# Nanobody replacements against a bacterial EndoU domain protein

The target was an EndoU nuclease domain-containing protein from Bacillota.

Target sequence: MDAGGRWQKFVTNSKSQVNKWVEEGLRSGKAQFLPNNQDGSYKIITDLGETIGTRGETKIQTIVGGDGMIWTSYPIK

Starting nanobody, numbered sequentially: QVQLVESGGGLVQAGGSLRLSCAASGRNVEILFNGWFRQAPGKERDIVAAIEWDGGNTYYADSVKGRFTISRDNAKNTVYLQMNSLKPEDTAVYYCNALYRYDGSTELYGSWGQGTQVTVSS

Modelled complex:
Amino acid sequence: MDAGGRWQKFVTNSKSQVNKWVEEGLRSGKAQFLPNNQDGSYKIITDLGETIGTRGETKIQTIVGGDGMIWTSYPIK
Amino acid sequence: QVQLVESGGGLVQAGGSLRLSCAASGRNVEILFNGWFRQAPGKERDIVAAIEWDGGNTYYADSVKGRFTISRDNAKNTVYLQMNSLKPEDTAVYYCNALYRYDGSTELYGSWGQGTQVTVSS
Repeated sequence: MDAGGRWQKFVTNSKSQVNKWVEEGLRSGKAQFLPNNQDGSYKIITDLGETIGTRGETKIQTIVGGDGMIWTSYPIK
Repeated sequence: QVQLVESGGGLVQAGGSLRLSCAASGRNVEILFNGWFRQAPGKERDIVAAIEWDGGNTYYADSVKGRFTISRDNAKNTVYLQMNSLKPEDTAVYYCNALYRYDGSTELYGSWGQGTQVTVSS
């Protein structure tokens, strides 16, 4: 699945920078945790308050799979 | 690698209580997030509750709100799930999950516990 890959891109290609944004969200005290309708997964969504996506997105969404691992992260509006 | 050790499961009558524990081991790690999940036979693993270590921000599935409480003890690197007013539909294997990183690293990791059975009889 390349959801979010082609049209919802981070302003960086740096994996370490994306990981820092994920961690920032998890430390923020403002993360929203939502169920996801894919394979027992769930979403963690945080507004980081800074532009992180190529279309001006400031929120990061991280998908944690039913196996408990981070499947993907991408910017959202 | 962080290892997660779950405890506290068992058999309980409807209306009863159990407290699950999940102790995380590992040197120079910071737990960023902990979740409790459950899986009943024939069903997918579903999130039950979650907590951020820094802010105490919590999440509960609608089916457990008001009955379950997630909490943490940072000194022991342990997260708890207090389960009150238990119902037969709470019967499942409960799994602890942690997302973490090592100090000085930007790499993120996840670990699961082995699961603890909770059985609620009517």

All structures and binding outcomes here were computed, and none was measured experimentally.

## Trial 1: L108Y

Binder Leu108, in CDR3, packed against target Asn19, Val22 and Ile70. The L108Y variant's predicted affinity fell sharply. The complex could not be modelled reliably, perhaps because tyrosine was too bulky for this site.

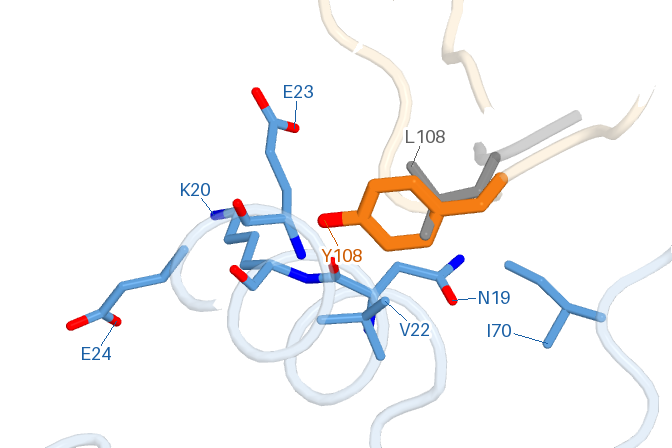
L108Y overlaid on the parent's pose near target Asn19, Val22 and Ile70, with the old side chain gray, the new one orange and target residues blue. The close-ups each come from a single predicted structure, whose polar contacts are dashed; the discussion ignores those that don't recur across predictions.

## Trial 2: G55A/Y59S

In CDR2, binder Gly55 grazed target Gly29, and binder Tyr59 rested against target Phe33. Think of G55A/Y59S as a predicted upgrade to binding; it became the parent sequence. Ala55 brushed target Arg27, Ser28 and Gly29, while Ser59 kept only slight contact with target Phe33. Binder Glu52 and Trp112 gained hydrogen bonds to the target backbone. The nanobody may have seated better, but neither replacement could be credited alone.

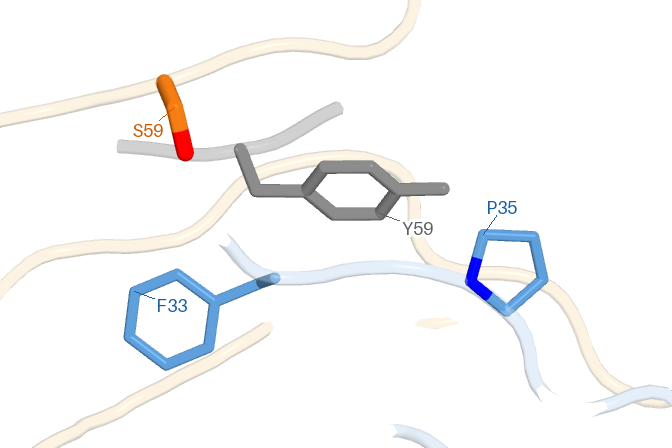
Y59S beside target Phe33 and Pro35.

## Trial 3: R101K/G110N

In CDR3, binder Arg101 formed a salt bridge with target Glu23, close to target Arg27, and binder Gly110 shared a backbone hydrogen bond with target Gly68. R101K/G110N was predicted to make the binder less potent than the parent sequence. Lys101 still touched Glu23 but lost the bridge. Asn110 bonded to Gly68 and packed against target Val64, which binder Leu99 relinquished. Either the missing ion pair or crowding could have been responsible.

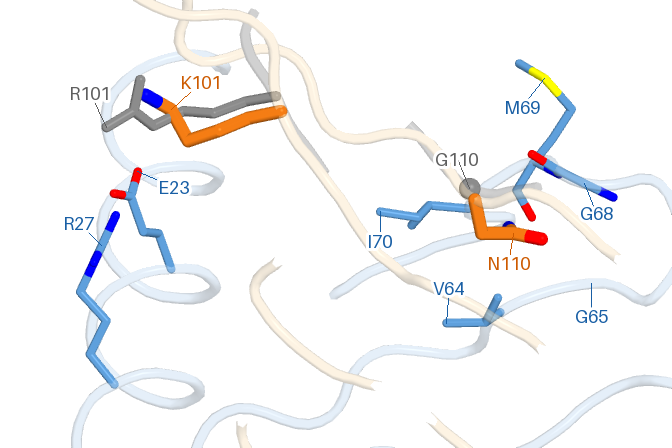
R101K/G110N with target Glu23, Arg27, Val64 and Gly68.

## Trial 4: F33L

Binder Phe33, in CDR1, lay against the target's own Phe33 and Tyr42. The F33L variant's predicted affinity was roughly maintained, and the parent sequence stayed. Leucine kept both contacts and added target Leu26, suggesting that an aliphatic side chain could cover this hydrophobic patch in this background.

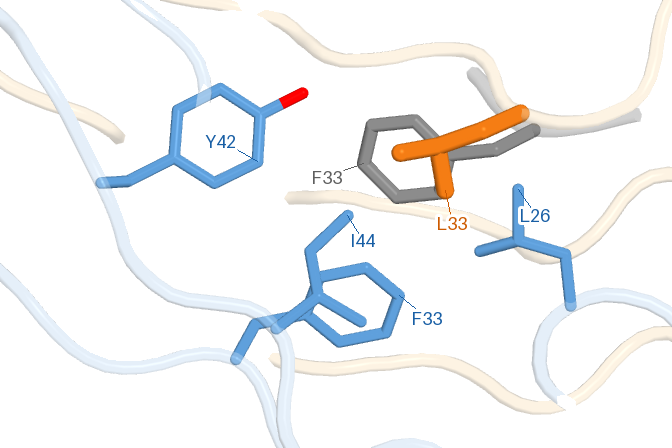
F33L among target Leu26, Phe33, Tyr42 and Ile44.

## Trial 5: F33W

Binder Phe33, with the same two aromatic partners, was next replaced by tryptophan. Think of F33W as a downgrade to modelled binding. Trp33 also reached target Leu26, but binder Glu52 lost its bond to target Lys30 and its packing against target Phe33. The larger ring may have displaced its neighbours.

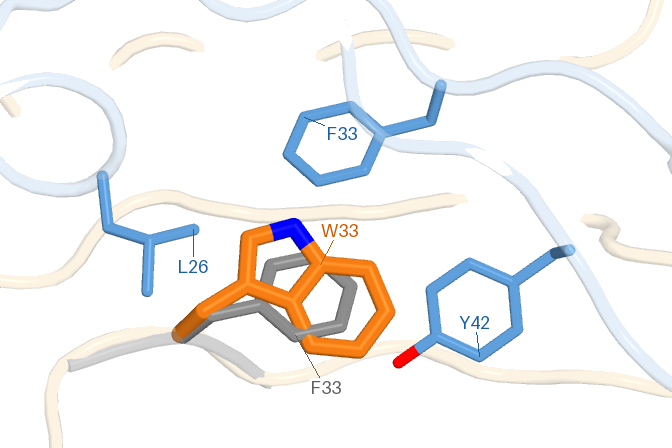
F33W beside target Leu26, Phe33 and Tyr42.

## Trial 6: E52Y

Binder Glu52, in CDR2, hydrogen-bonded to the backbone of target Gly29, Lys30 and Ala31 and packed against target Phe33. E52Y was expected to leave the binder less potent than the parent sequence. Tyrosine preserved the packing but bonded only to Ala31. A carboxylate can accept several hydrogen bonds at once, which probably suited this loop better than a single hydroxyl.

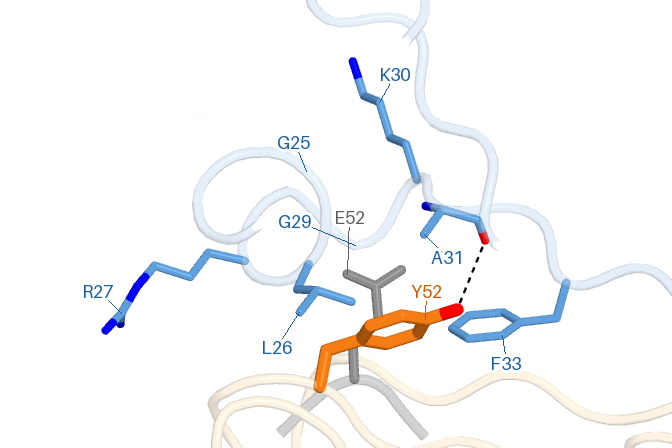
E52Y at target Gly29, Lys30, Ala31 and Phe33.

## Trial 7: T106H

Binder Thr106, in CDR3, touched target Ser16 and Lys20 and bonded to target Asn19 through its backbone. The T106H variant's computed affinity was about unchanged, and it was not adopted. Histidine lost Ser16 but kept the other two contacts. A backbone bond needs no particular side chain, which may explain the tolerance.

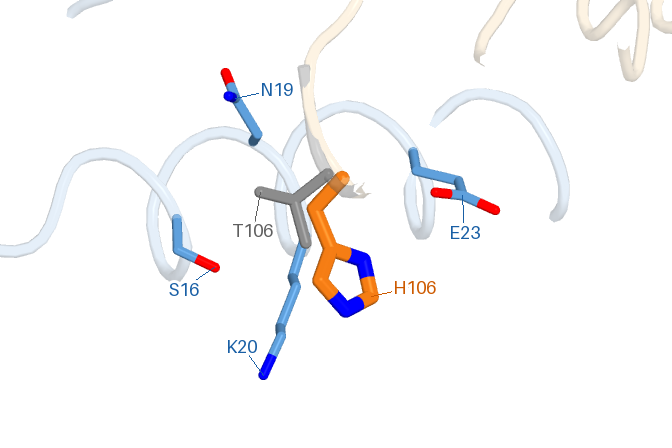
T106H near target Ser16, Asn19 and Lys20.

## Trial 8: N57V

Binder Asn57, in CDR2, packed against target Gly29 and hydrogen-bonded to its backbone. Think of N57V as an upgrade to predicted binding, carried forward into the parent sequence. Valine retained the packing without the bond. Water competes for exposed hydrogen bonds, so this one may have been worth less than a compact nonpolar contact.

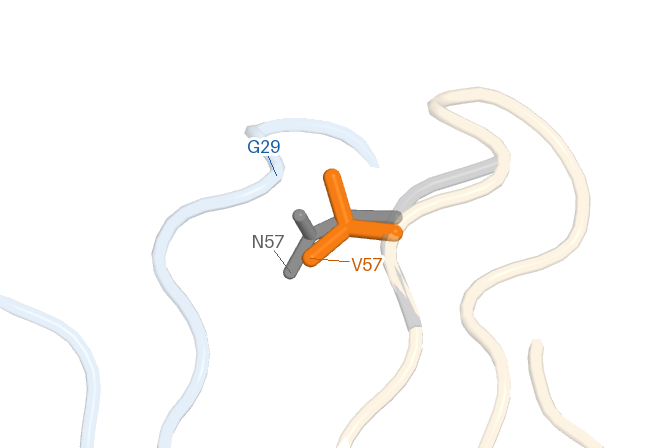
N57V beside target Gly29.

## Trial 9: F33L

With Val57 in place, binder Phe33 still lay against target Phe33 and Tyr42. This time, F33L was predicted to render the binder less potent than the parent sequence. Leucine again added target Leu26, but binder Asn97 lost its packing on Tyr42, and binder Trp112 lost its bond to target Gly65. Tolerance for leucine apparently depended on the surrounding sequence.

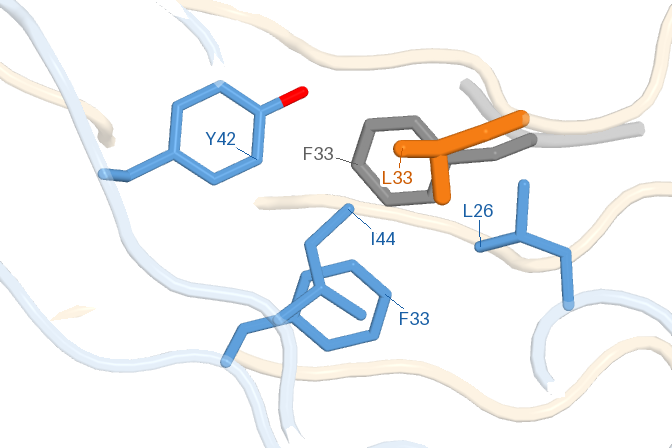
F33L with target Leu26, Phe33, Tyr42 and Ile44.

## Trial 10: E52T

Binder Glu52 now bonded to the backbone of target Gly29 and Ala31 and packed against Gly29 and target Phe33. The E52T variant's predicted affinity decreased. Threonine lost all these contacts and merely skimmed target Leu26. Together with the tyrosine result, this suggested that the loop needed both glutamate's reach and its carboxylate.

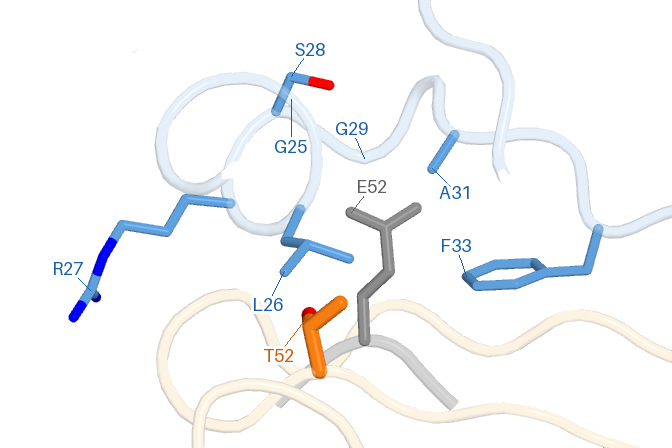
E52T near target Leu26, Gly29, Ala31 and Phe33.

## Trial 11: L108Y

In the updated parent sequence, binder Leu108 still met target Asn19, Val22 and Ile70. Think of L108Y as a major downgrade to predicted binding. Once more, no trustworthy pose emerged, strengthening the inference that the site had little room for tyrosine.

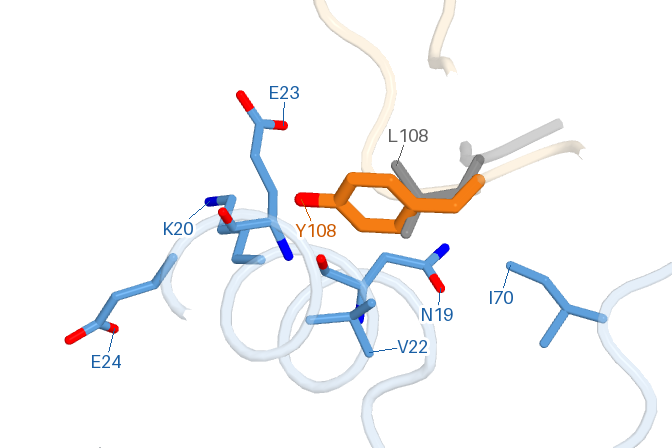
L108Y overlaid on the parent's pose near target Asn19, Val22 and Ile70.

## Trial 12: S59M

Binder Ser59 made only glancing contact with target Phe33. S59M was predicted to make the binder far less potent than the parent sequence. Methionine packed against that ring, and binder Trp112 gained contact with target Asp67, so the contacts did not explain the drop. Serine seemed the safer choice, although the starting design had accommodated tyrosine here.

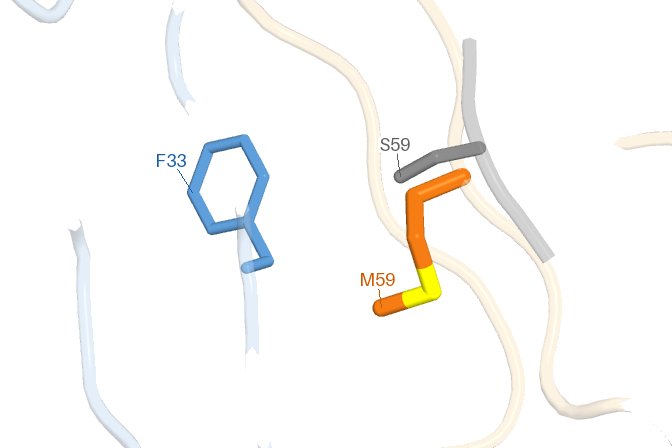
S59M beside target Phe33.

## Trial 13: L99Y/E107I

In CDR3, binder Leu99 packed against target Val64, while binder Glu107 brushed target Asn19. The L99Y/E107I variant's computed affinity dropped steeply. Its placement on the target was too uncertain to interpret. Tyrosine may have overfilled the space beside Val64, but the loss of the charge at 107 could also have mattered.

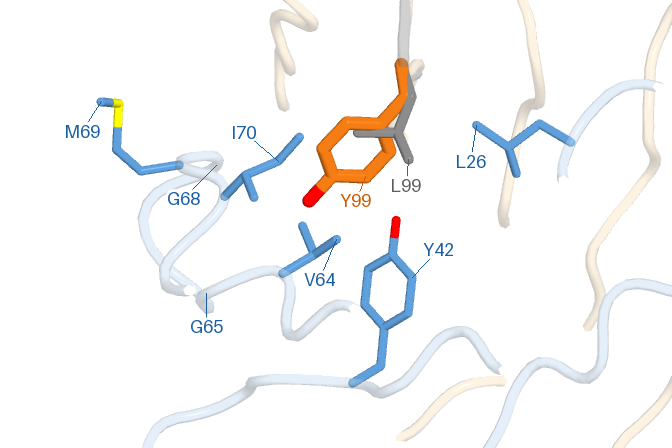
L99Y overlaid on the parent's pose near target Leu26, Tyr42, Val64 and Ile70.

## Trial 14: W53L

Binder Trp53, in CDR2, had no persistent contact with the target. Think of W53L as a predicted upgrade to binding; it joined the parent sequence. Leucine made no lasting contact either. Binder Leu99 gained packing on target Leu26, while binder Arg101 and Leu108 lost packing on target Glu23 and Ile70, respectively. The benefit was presumably indirect, perhaps through loop shape, since the contacts offered no clear explanation.

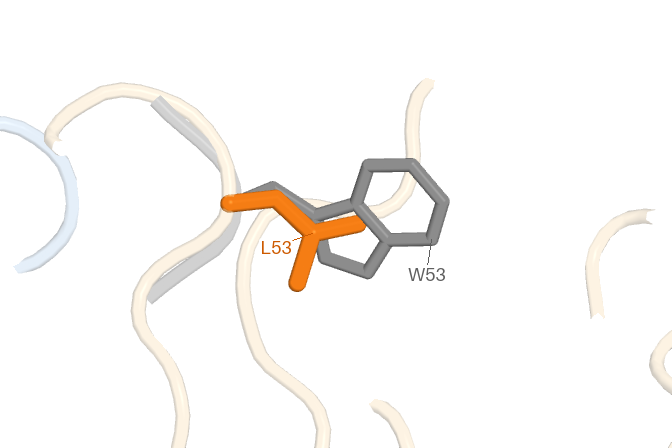
W53L, with no target residue close enough to be drawn.

## Trial 15: E30R/F33L

In CDR1, binder Glu30 formed a salt bridge with target Arg27, though it also lay near the like-charged target Glu23. Binder Phe33 packed against target Phe33 and Tyr42. E30R/F33L was expected to render the binder much less potent than the parent sequence. Arg30 placed a positive charge beside Arg27, and Leu33 exchanged Tyr42 for target Leu26. Repulsion plausibly contributed, but F33L alone had already lowered predicted binding once.

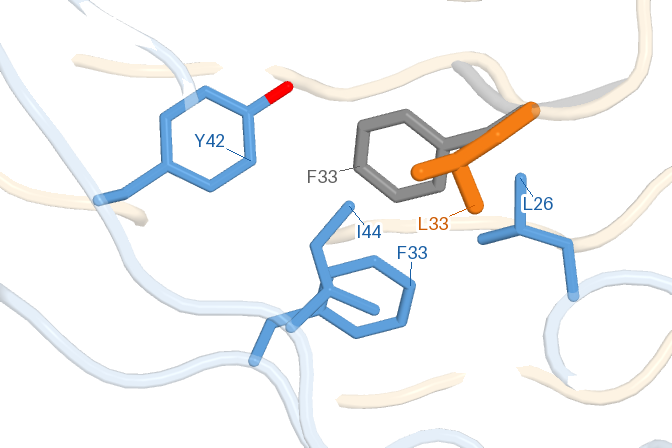
F33L near target Leu26, Phe33, Tyr42 and Ile44.

## Trial 16: E30R/Y109R

Binder Glu30 was paired with target Arg27, and binder Tyr109, in CDR3, grazed target Gly68. The E30R/Y109R variant's predicted affinity decreased greatly. The pose shifted: Arg30 had no steady target contact, Arg109 only brushed target Asp67 and Gly68, and binder Leu32 left target Glu23 and Leu26. Both E30R variants lost the salt bridge, making it a likely contributor, though E30R was never tested alone.

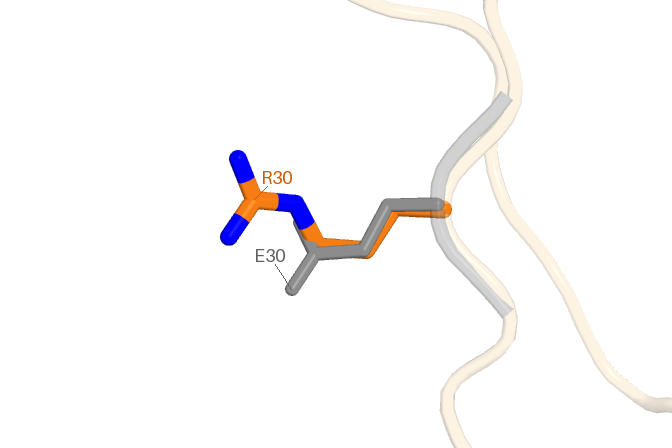
E30R, with the old binder overlaid on the new pose and no target residue close enough to be drawn.

## The best design and what the target wants

The best design carried W53L/G55A/N57V/Y59S. It had a confidently modelled interface and was predicted to bind far better than the starting nanobody.

Final sequence: QVQLVESGGGLVQAGGSLRLSCAASGRNVEILFNGWFRQAPGKERDIVAAIELDAGVTSYADSVKGRFTISRDNAKNTVYLQMNSLKPEDTAVYYCNALYRYDGSTELYGSWGQGTQVTVSS

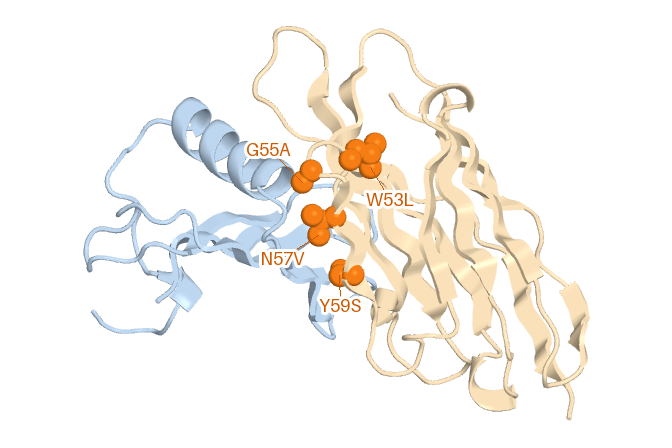
The whole final complex, with the target pale blue, the binder pale orange and side chains that differ from the start as orange spheres.

The predictions favored hydrophobic side chains of moderate size at the heart of the interface. These were binder Phe33 against target Phe33 and Tyr42, binder Leu99 against target Leu26 and Val64, and binder Leu108 against target Val22. Binder Leu32 and the framework residues Phe37, Ile47 and Trp112 extended this packing, although they were never varied.

Around that core, the models favored keeping binder Glu52 for the backbone of target Gly29 to Ala31, and binder Gly110 for that of target Gly68. They also paired binder Glu30 and Asp54 with target Arg27, and binder Arg101 with target Glu23. The evidence for positions 30, 99, 101 and 110 came only from paired replacements, and Asp54 was untested.

All the predicted gains came from small or aliphatic residues in CDR2: Leu53, Val57 and the Ala55/Ser59 pair. Binder position 106 tolerated histidine. The predictions argued against tyrosine at 108, tryptophan at 33, methionine at 59, tyrosine or threonine at 52 and, less certainly, leucine at 33 or a positive charge facing target Arg27.